Mutating a nanobody against Pseudomonas GltF

The target is the Pseudomonas protein GltF: MKKRLSYIAATLLVAGTTSVNAASSVDLSVTGKITPAACMPQLSNGGMVDHGKISFKDLKKGVNTLPQVALQMSVSCDAATLFAVKSTDNRKGTASNNGLSSFGLGVGEGDHKVGFYNLTMENVLGDGAVLPVVESVNGNTWFYSSTGQIWQPEWMRSVSGPGNPDYTPVAIQTLAADLIVATSINKPGTLTAEMPIDGSATLDIVYL

The starting nanobody, numbered sequentially rather than by an antibody scheme: EVQLVESGGGLVQAGGSLRLSCVASGITSDNYAMAWYRQPPGNERDWVATIDPHHPAYADSVKGRFTVSRDNAKNTLYLQMNSLEPEDTATYYCWDANTDIWGQGTLVTVSS

The two are predicted to dock like this:
């Protein structure tokens, strides 16, 4: 059996330090995956939520909830495909509260956590039909997600067929939803320069 | 305001059983999921089990050994843990999906 690559050979070098098994062959691997379809996720407005400039004097002490912003989220696949959408917080550790469903907004001066935001999905359609939303932590077991339930980072969401008592994903070609972004700002004790609201999340397609 | 209080933790030998309780006060909707998480010493919090209005879901590491259940009349979430292993040693937390609030936790120690 041969393996790899062990290139050393060396010529060997006999002398009894290590036995060198010189191989006169090397393995070539050609790998990849053939998937049943390609799916393309999209967000309206290029996925941007810009709250503009907020005057420090207009912030209340503590938590300040900003007007909600809706983005249109869609996934379009080449064919009916079994998939989910997984959310990832690219600012993990910077949410100003202890909620498990809070996404971070970065850190300002003095290690001040700027705030947090929550994501919810509303008006969810699978292939144009209203279908139950389902969630999974690991992709293997699934549970129902009630309307208004906040999307926890690292969880994945899909839809199930109507009347499916197990609430498992169904293959669809299109998914459409309103992605509601609810942002809260934690007022800093002092502000000597502009403090950015710097949230970032990724929505990935997970093929099931 | 919802508060979650976990109880029922303790020291148990491997192969043993414990039942954890989580009493919710201040009303949770039974339309929203509730979950158990655990935090092993020196590690991050891991998802254990979720129960929604329709059925439970479990992490692979506990499936078949743990059972989550809910008594809506008592606003109480349970976790029945059987065939406990030393790797199940952790602080166990209850979480409510509607409020995104979790309790203070209850320590489970499984000795070999």
């Amino acid at each position: 059996m041969k393996k790899r690559l062990s290139y050393i050979a060396a010529t060997l070098l006999v002398a009894g330090t290590t036995s060198v098994n010189a191989a006169s062959s090397v393995d070539l691997s050609v790998t990849g995956k053939i998937t049943p379809a390609a799916c393309m996720p999209q967000l309206s407005n290029g996925g941007m939520v810009d709250h503009g400039k907020i005057s420090f004097k207009d912030l209340k002490k503590g938590v300040n909830t900003l007007p909600q912003v809706a983005l249109q989220m869609s996934v379009s696949c080449d064919a009916a495909t079994l998939f989910a959408v997984k959310s990832t917080d690219n600012r993990k550790g910077t949410a100003s509260n202890n909620g498990l469903s809070s996404f971070g907004l970065g850190v300002g001066e003095g290690d001040h956590k700027v705030g947090f935001y929550n994501l919810t999905m509303e008006n969810v359609l699978g292939d144009g039909a209203v279908l139950p939303v389902v969630e999974s932590v690991n992709g293997n077991t699934w549970f129902y997600s009630s309307t208004g339930q906040i999307w926890q980072p690292e969880w994945m969401r899909s839809v199930s067929g109507p009347g499916n008592p197990d609430y498992t994903p169904v293959a669809i070609q299109t998914l459409a939803a309103d992605l509601i972004v609810a942002t809260s700002i934690n007022k800093p004790g002092t502000l000597t320069a502009e403090m950015p609201i710097d949230g970032s999340a990724t929505l990935d397609i997970v093929y099931l | 305001e919802v508060q979650l209080v976990e109880s029922g933790g303790g020291l148990v030998q491997a192969g043993g059983s414990l039942r954890l309780s989580c009493v919710a006060s201040g009303i949770t909707s039974d339309n929203y999921a509730m979950a158990w998480y655990r935090q092993p010493p020196g590690n991050e919090r891991d998802w254990v089990a979720t129960i929604d209005p329709h059925h439970p879901a479990y992490a692979d590491s506990v499936k078949g050994r743990f059972t989550v259940s809910r008594d809506n009349a008592k606003n109480t979430l349970y976790l029945q843990m059987n065939s406990l292993e030393p790797e199940d040693t952790a602080t166990y937390y209850c979480w409510d999906a509607n409020t995104d609030i979790w309790g203070q936790g209850t320590l489970v120690t499984v000795s070999s």

Every structure here is predicted, and every verdict on binding is computed from those structures rather than measured.

The first mutant combines Thr50→Ala, Asp52→Phe and Tyr58→Leu in CDR2, and is a far poorer predicted binder. In the starting design, Thr50 rests against target Phe143, Asp52 hydrogen-bonds to the backbone of target Tyr144, and the Tyr58 backbone bonds to target Thr141. The mutant cannot be placed reliably on the target, so the damage cannot be traced to any one mutation. The starting sequence remains the working design.

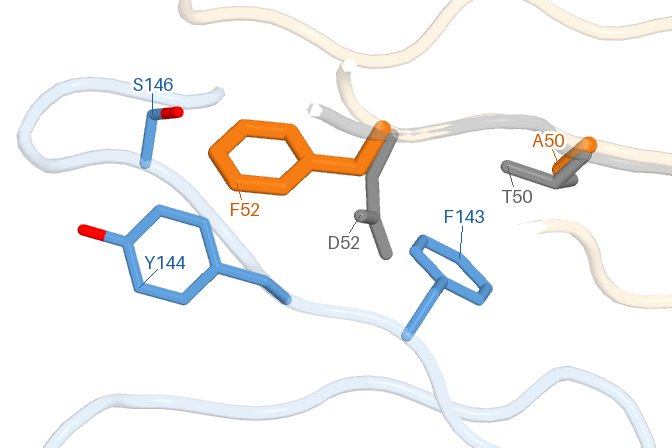
Asp52→Phe and Thr50→Ala laid onto the earlier pose, with old side chains in gray, new ones in orange, and target Phe143, Tyr144 and Ser146 in blue. These views use one predicted model apiece and draw its polar contacts as dashes; the text follows the consensus of the predictions, so the two can differ.

With Ala33→Val in CDR1, Thr50→Val in CDR2 and Ala97→Arg in CDR3, the modelled interface improves greatly. Position 33 trades a backbone hydrogen bond to target Gln149 for packing against target Phe143, which Val50 also touches. Arg97 keeps alanine's contact with Gln149 and adds a salt bridge to target Glu135 and a hydrogen bond to the target's Tyr144 backbone.

The nanobody also shifts: its Tyr37 now bonds to target Trp155 instead of Gln152, and its Asn31 and Asp52 lose hydrogen bonds. Extra nonpolar cover for the Phe143 ring and the new charge pair are both plausible gains, though their shares cannot be separated. This mutant becomes the working design.

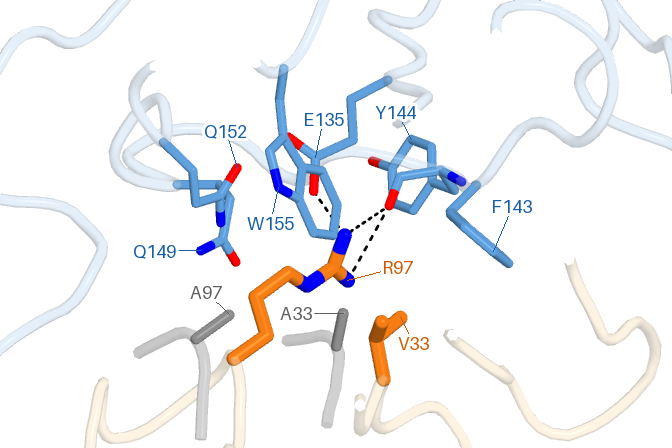
Ala97→Arg and Ala33→Val, with target Glu135, Phe143, Tyr144 and Gln149.

Val50→Thr and Asp52→Ser in CDR2, together with Thr99→Ser in CDR3, are expected to hurt. Thr50 still meets target Phe143, but with a hydroxyl in place of a methyl, and the shorter Ser52 only grazes the ring that Asp52 lay against. Position 99 has no lasting contact either way. Poorer packing around Phe143 is a likely cause, and the mutations are dropped.

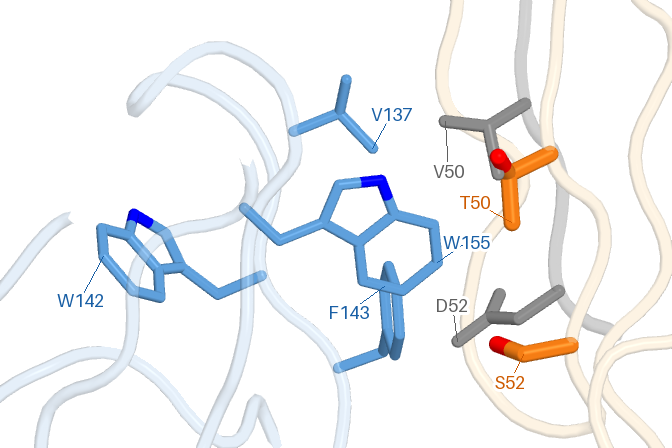
Val50→Thr and Asp52→Ser, with target Val137, Phe143 and Trp155.

Asp100→Gly, alone in CDR3, gives a much poorer predicted binder. The aspartate lies along the target's Gly99, Leu100 and Ser101, hydrogen-bonding to the backbone of the latter two. Glycine has no side chain to do this and hardly reaches the loop. Binder Trp102 also loses its packing with target Asn98, which suggests that Asp100 anchors this whole edge of the interface.

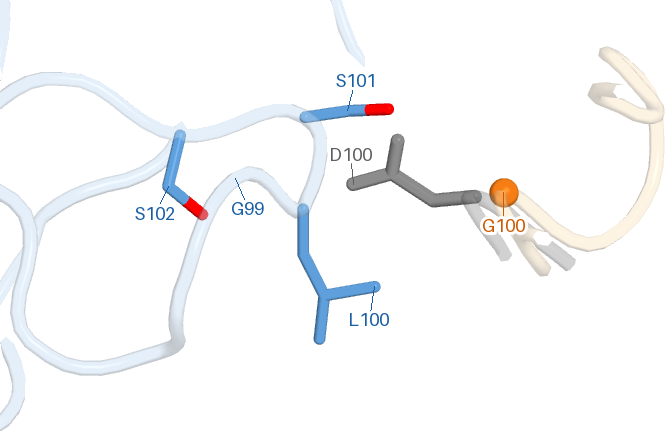
Asp100→Gly beside the target loop from Gly99 to Ser102.

Pro56→Val, alone in CDR2, gives a better predicted binder. Proline only brushes target Thr141, whereas the valine backbone hydrogen-bonds to it. Replacing proline frees a backbone NH and relaxes the loop's geometry, which may be why neighbouring His55 now settles against target Asp166 and Tyr167. Binder Arg97 loses some packing with target Glu135 but keeps the salt bridge. Val56 joins the working design.

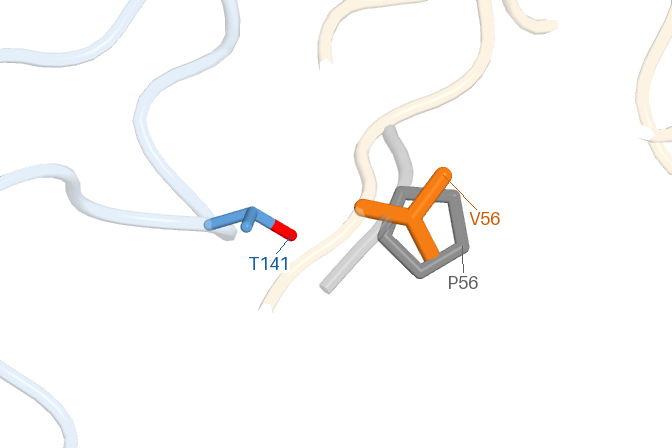
Pro56→Val next to target Thr141.

The next mutant carries Ala57→Tyr in CDR2 with Trp95→Leu and Arg97→Thr in CDR3, and the modelled interface deteriorates sharply. In the working design, Ala57 sits against target Thr141, and Trp95 spans target Leu100, Gln152 and Trp155. No dependable pose emerges for the mutant, but leucine probably cannot cover the same surface, and threonine has no charge to pair with target Glu135.

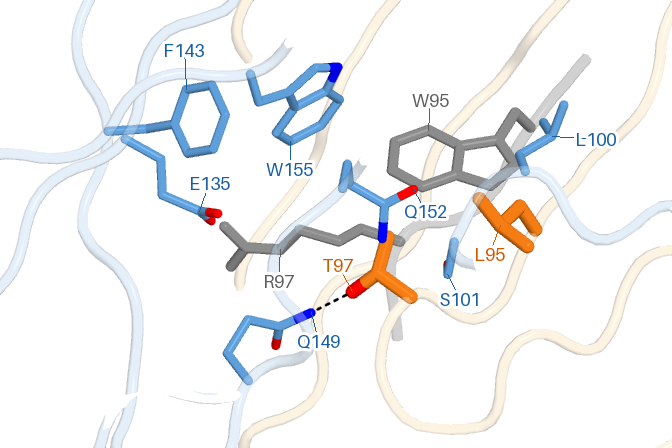
Arg97→Thr and Trp95→Leu, with target Leu100, Glu135, Gln149 and Trp155.

Val50→Glu by itself is expected to hurt badly. Val50 nestles against the aromatic rings of target Phe143 and Trp155, and with glutamate there the prediction finds no convincing way to bind. The likely problem is the cost of pulling a charged group out of water and into a nonpolar patch.

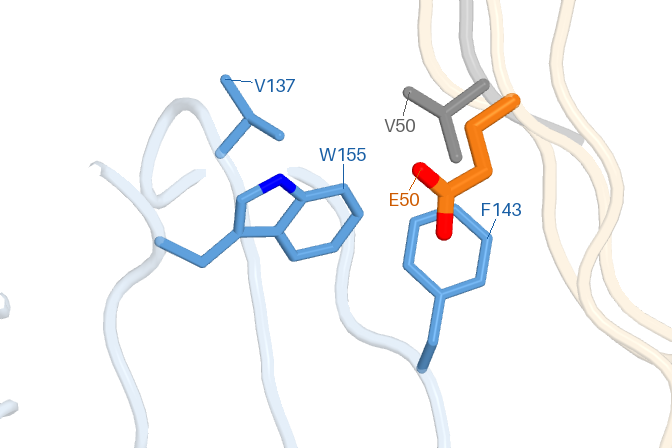
Val50→Glu, with target Val137, Phe143 and Trp155.

Combining Val50→Thr, His55→Asn and Arg97→Ala yields a far poorer predicted binder. Thr50 keeps target Phe143 but loses Trp155. Asn55 also stays on Phe143, yet exchanges histidine's contacts with target Pro165, Asp166 and Tyr167 for Thr141 and the Trp142 backbone. Ala97 gives up arginine's salt bridge and hydrogen bonds, and only skims target Gln149. Any of these losses could contribute.

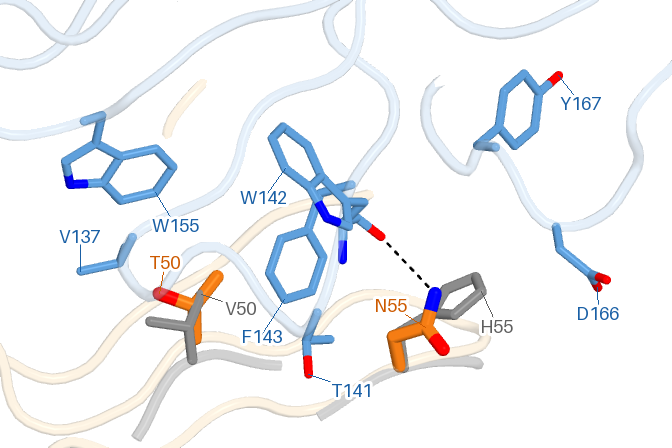
His55→Asn and Val50→Thr, with target Thr141, Phe143, Trp155, Asp166 and Tyr167.

Asp52→Tyr and Ala57→Leu in CDR2 come with Asn98→Tyr in CDR3, and the modelled interface gets much worse. Beforehand, Asp52 touches target Phe143, Ala57 touches target Thr141, and the binder's Asn98 lies at the fringe of target Gln149. All the replacements are bulkier, so crowding is possible, but there is no trustworthy pose to confirm it.

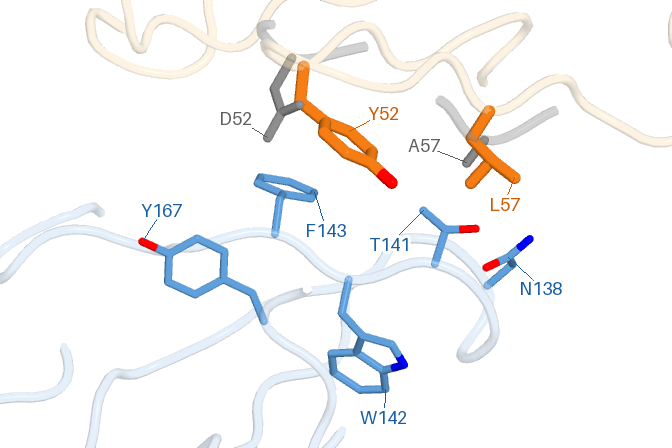
Ala57→Leu and Asp52→Tyr, with target Thr141, Trp142 and Phe143.

A mutant with Ile51→Thr, Asp52→Asn and Ala57→Arg, all in CDR2, is a much poorer predicted binder. Position 51 loses only a faint contact with target Phe143. Asn52 gains a hydrogen bond to the target backbone at Tyr144, and Arg57 gains others at Trp142 and Asp166. However, the nanobody moves, and its Val33, Tyr37 and Trp47 lose contacts with target Phe143, Trp155 and Asn138, respectively. The new bonds apparently fail to repay what the shift costs.

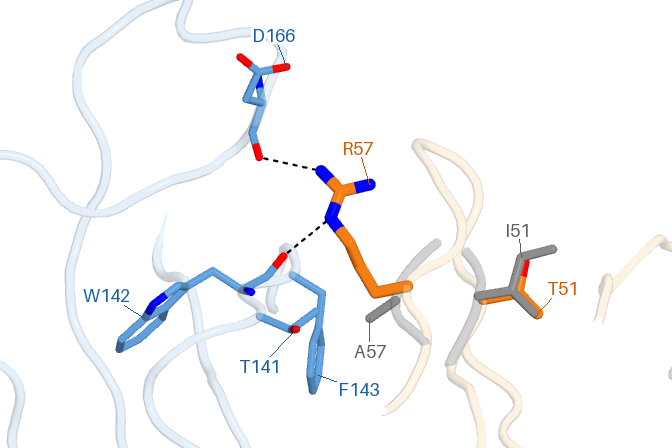
Ala57→Arg and Ile51→Thr, with the old binder laid onto the new pose beside target Thr141, Trp142, Phe143 and Asp166.

With Val50→Leu as the only mutation, the modelled interface deteriorates severely. Leucine touches target Phe143 and Trp155 just as valine does, while binder Ala57 gains contact with Phe143 and His55 parts from target Tyr167. These modest changes do not explain so large a drop. Perhaps the site fits valine's compact shape too closely to accept a longer side chain, even a hydrophobic one.

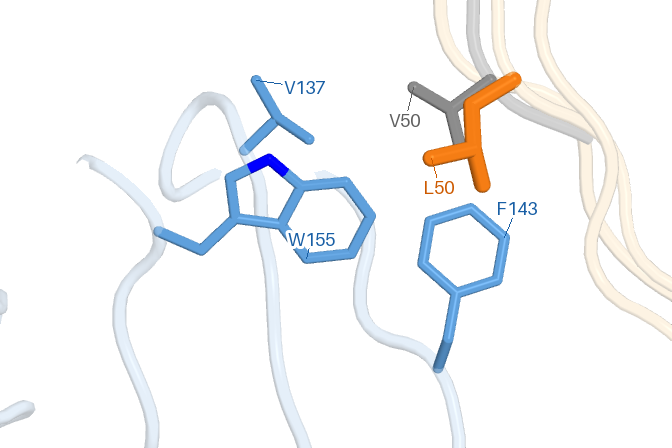
Val50→Leu, with target Val137, Phe143 and Trp155.

Together, Ile51→Pro, Arg97→Gly and Asn98→Gly are expected to hurt greatly. The binder's Ile51 and Asn98 have little direct contact to lose, but Arg97 ties CDR3 to target Glu135, Tyr144 and Gln149. The mutant's placement is too uncertain to inspect. Beyond the missing arginine, proline could distort CDR2, and adjacent glycines could leave CDR3 too flexible.

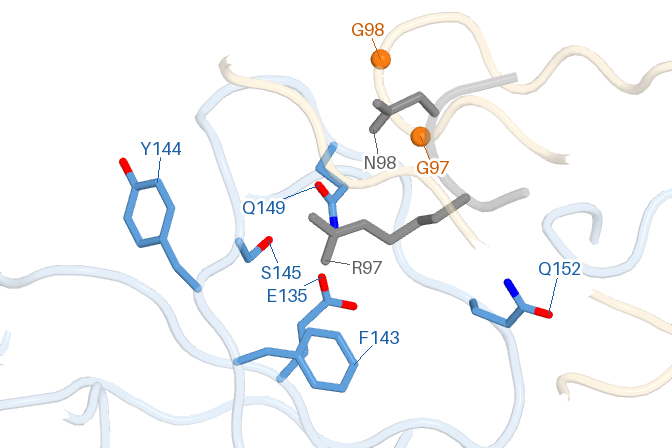
Arg97→Gly and Asn98→Gly, with target Glu135, Tyr144 and Gln149.

Asp52→His, Val56→Ile and Asp100→Leu make a far poorer predicted binder. His52 stays against target Phe143, but Ile56 loses the backbone hydrogen bond to target Thr141. The new leucine touches target Ser101 and Ile150 without replacing aspartate's hydrogen bonds. Farther away, binder Glu44 loses its salt bridge to target Lys92. Added nonpolar contact seems a poor trade for these polar links.

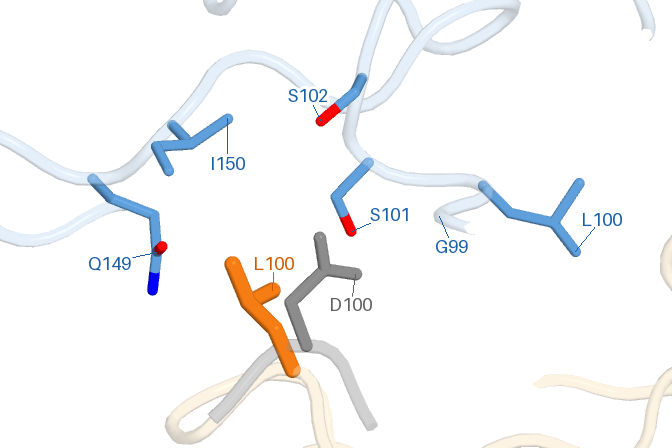
Asp100→Leu, with target Gly99, Leu100, Ser101 and Ile150.

Asp100→Gly is now tried on the working design that includes Val56, and the modelled interface deteriorates steeply. Here the glycine backbone does hydrogen-bond to target Ser101, as does binder Trp95. Yet the bond to target Leu100 is gone, binder Tyr37 loses its packing on that leucine, and His55 leaves target Phe143 and Asp166. Both glycine mutants thus point to the aspartate side chain as important.

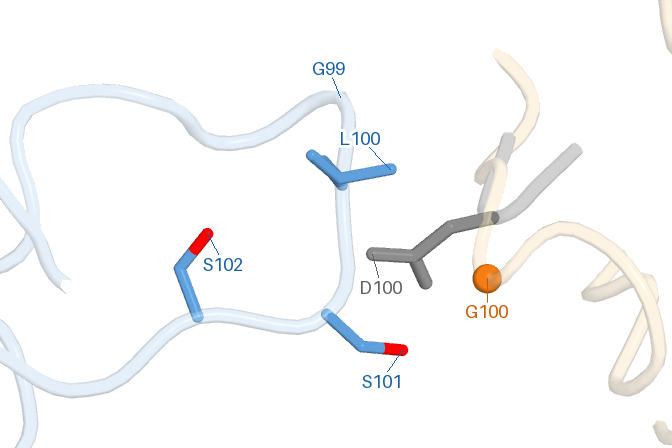
Asp100→Gly, with target Gly99, Leu100, Ser101 and Ser102.

The combination of Asp52→Asn, Val56→Ile and Arg97→Ala is expected to hurt a great deal. It alters the residues touching target Phe143 and Thr141 and removes the partner of target Glu135. The first two mutations are chemically mild, making the lost arginine a natural suspect, but the prediction settles on no clear arrangement that could show this.

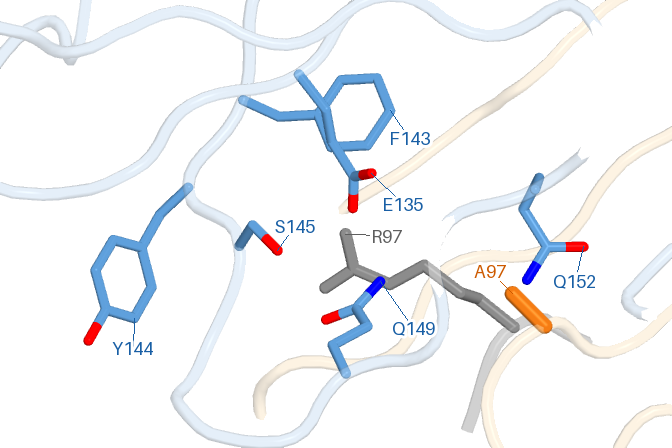
Arg97→Ala, with target Glu135, Tyr144 and Gln149.

Another mutant brings together Val56→Ile, Ala57→Ser and Asp100→Met, and is a much poorer predicted binder. Ser57 makes a hydrogen bond to target Thr141 as Ile56 loses one. Met100, like leucine before it, leans on target Ser101 and Ile150 but makes no bonds to the loop's backbone. Binder Trp95 also comes away from target Leu100. This again suggests that the loop needs a hydrogen-bond partner more than it needs bulk.

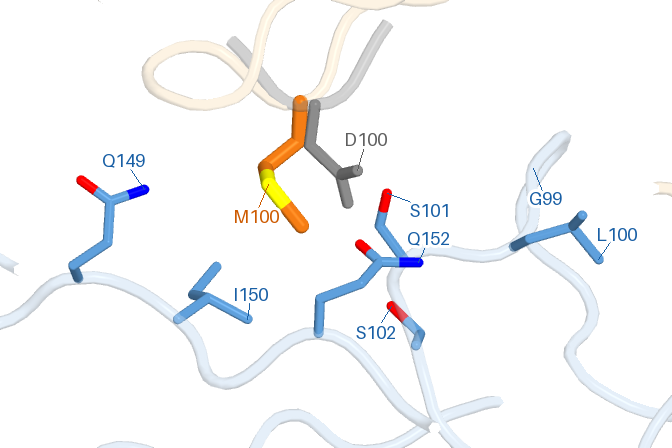
Asp100→Met, with target Leu100, Ser101 and Ile150.

Under Val50→Thr, Arg97→Ala and Thr99→Ser, the modelled interface deteriorates heavily. Position 99 stays clear of the target. Thr50 no longer reaches target Trp155, Ala97 keeps only a slight touch on target Gln149, and binder Val33 slips off target Phe143. The reversions at 50 and 97 are the probable cause, although this mutant cannot divide the effect between them.

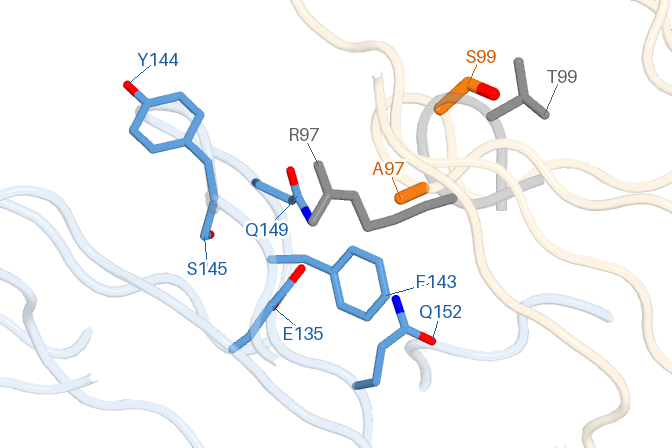
Arg97→Ala and Thr99→Ser, with target Glu135, Phe143 and Gln149.

Introducing Asp52→Leu, Trp95→Gln and Arg97→Leu produces a far poorer predicted binder. Besides changing a neighbour of target Phe143, this puts a polar amide where tryptophan met target Leu100 and Trp155, and a hydrocarbon where arginine met target Glu135. Both CDR3 swaps look mismatched, though without a reliable pose that remains an inference.

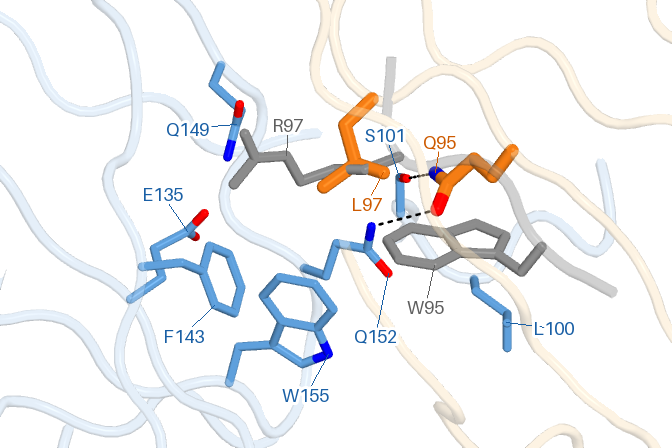
Arg97→Leu and Trp95→Gln, with target Leu100, Glu135, Gln152 and Trp155.

The best design overall carries Ala33→Val, Thr50→Val, Pro56→Val and Ala97→Arg. It is a far better predicted binder than the start, and its interface is modelled with confidence.

Its sequence is: EVQLVESGGGLVQAGGSLRLSCVASGITSDNYVMAWYRQPPGNERDWVAVIDPHHVAYADSVKGRFTVSRDNAKNTLYLQMNSLEPEDTATYYCWDRNTDIWGQGTLVTVSS

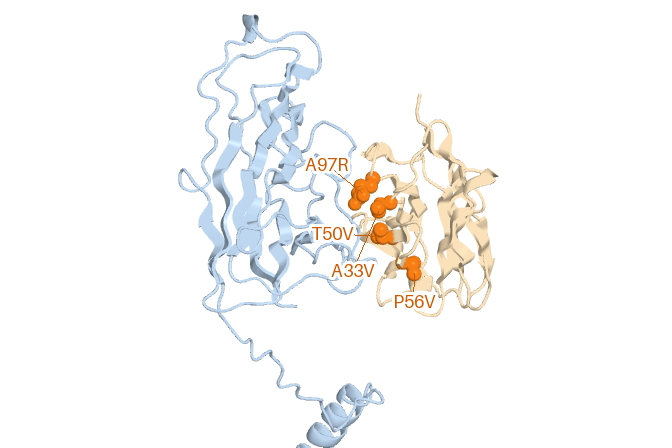
The whole final complex, with the target in pale blue, the binder in pale orange and the side chains that differ from the start as orange spheres.

Against GltF, the predictions favor compact nonpolar side chains around target Phe143, supplied by binder Val33 and Val50. Position 50, which also meets target Trp155, appears to demand the right shape as well as the right chemistry: glutamate and leucine are each very costly alone, and every mutant restoring threonine does worse. Nearby, valine is preferred to proline at binder position 56, probably because its backbone can bond to target Thr141, while binder His55 reaches the target loop from Pro165 to Tyr167.

In CDR3, the predictions favor aspartate at 100 to hydrogen-bond with the backbone of target Leu100 and Ser101. They also favor a long, positive arginine at 97 for target Glu135, Tyr144 and Gln149, and a broad tryptophan at 95 against target Leu100 and Trp155, although those two positions are only ever mutated alongside others. The binder's framework adds support through Tyr37, Glu44, Trp47 and Trp102, none of which is varied.

The changes to avoid, by these predictions, are negative charge or extra length at 50 and glycine at 100. With less certainty, the same goes for hydrophobic residues at 100, shorter uncharged ones at 97 and bulky ones at 52 and 57. A new contact is most promising when it leaves the existing packing and polar anchors in place.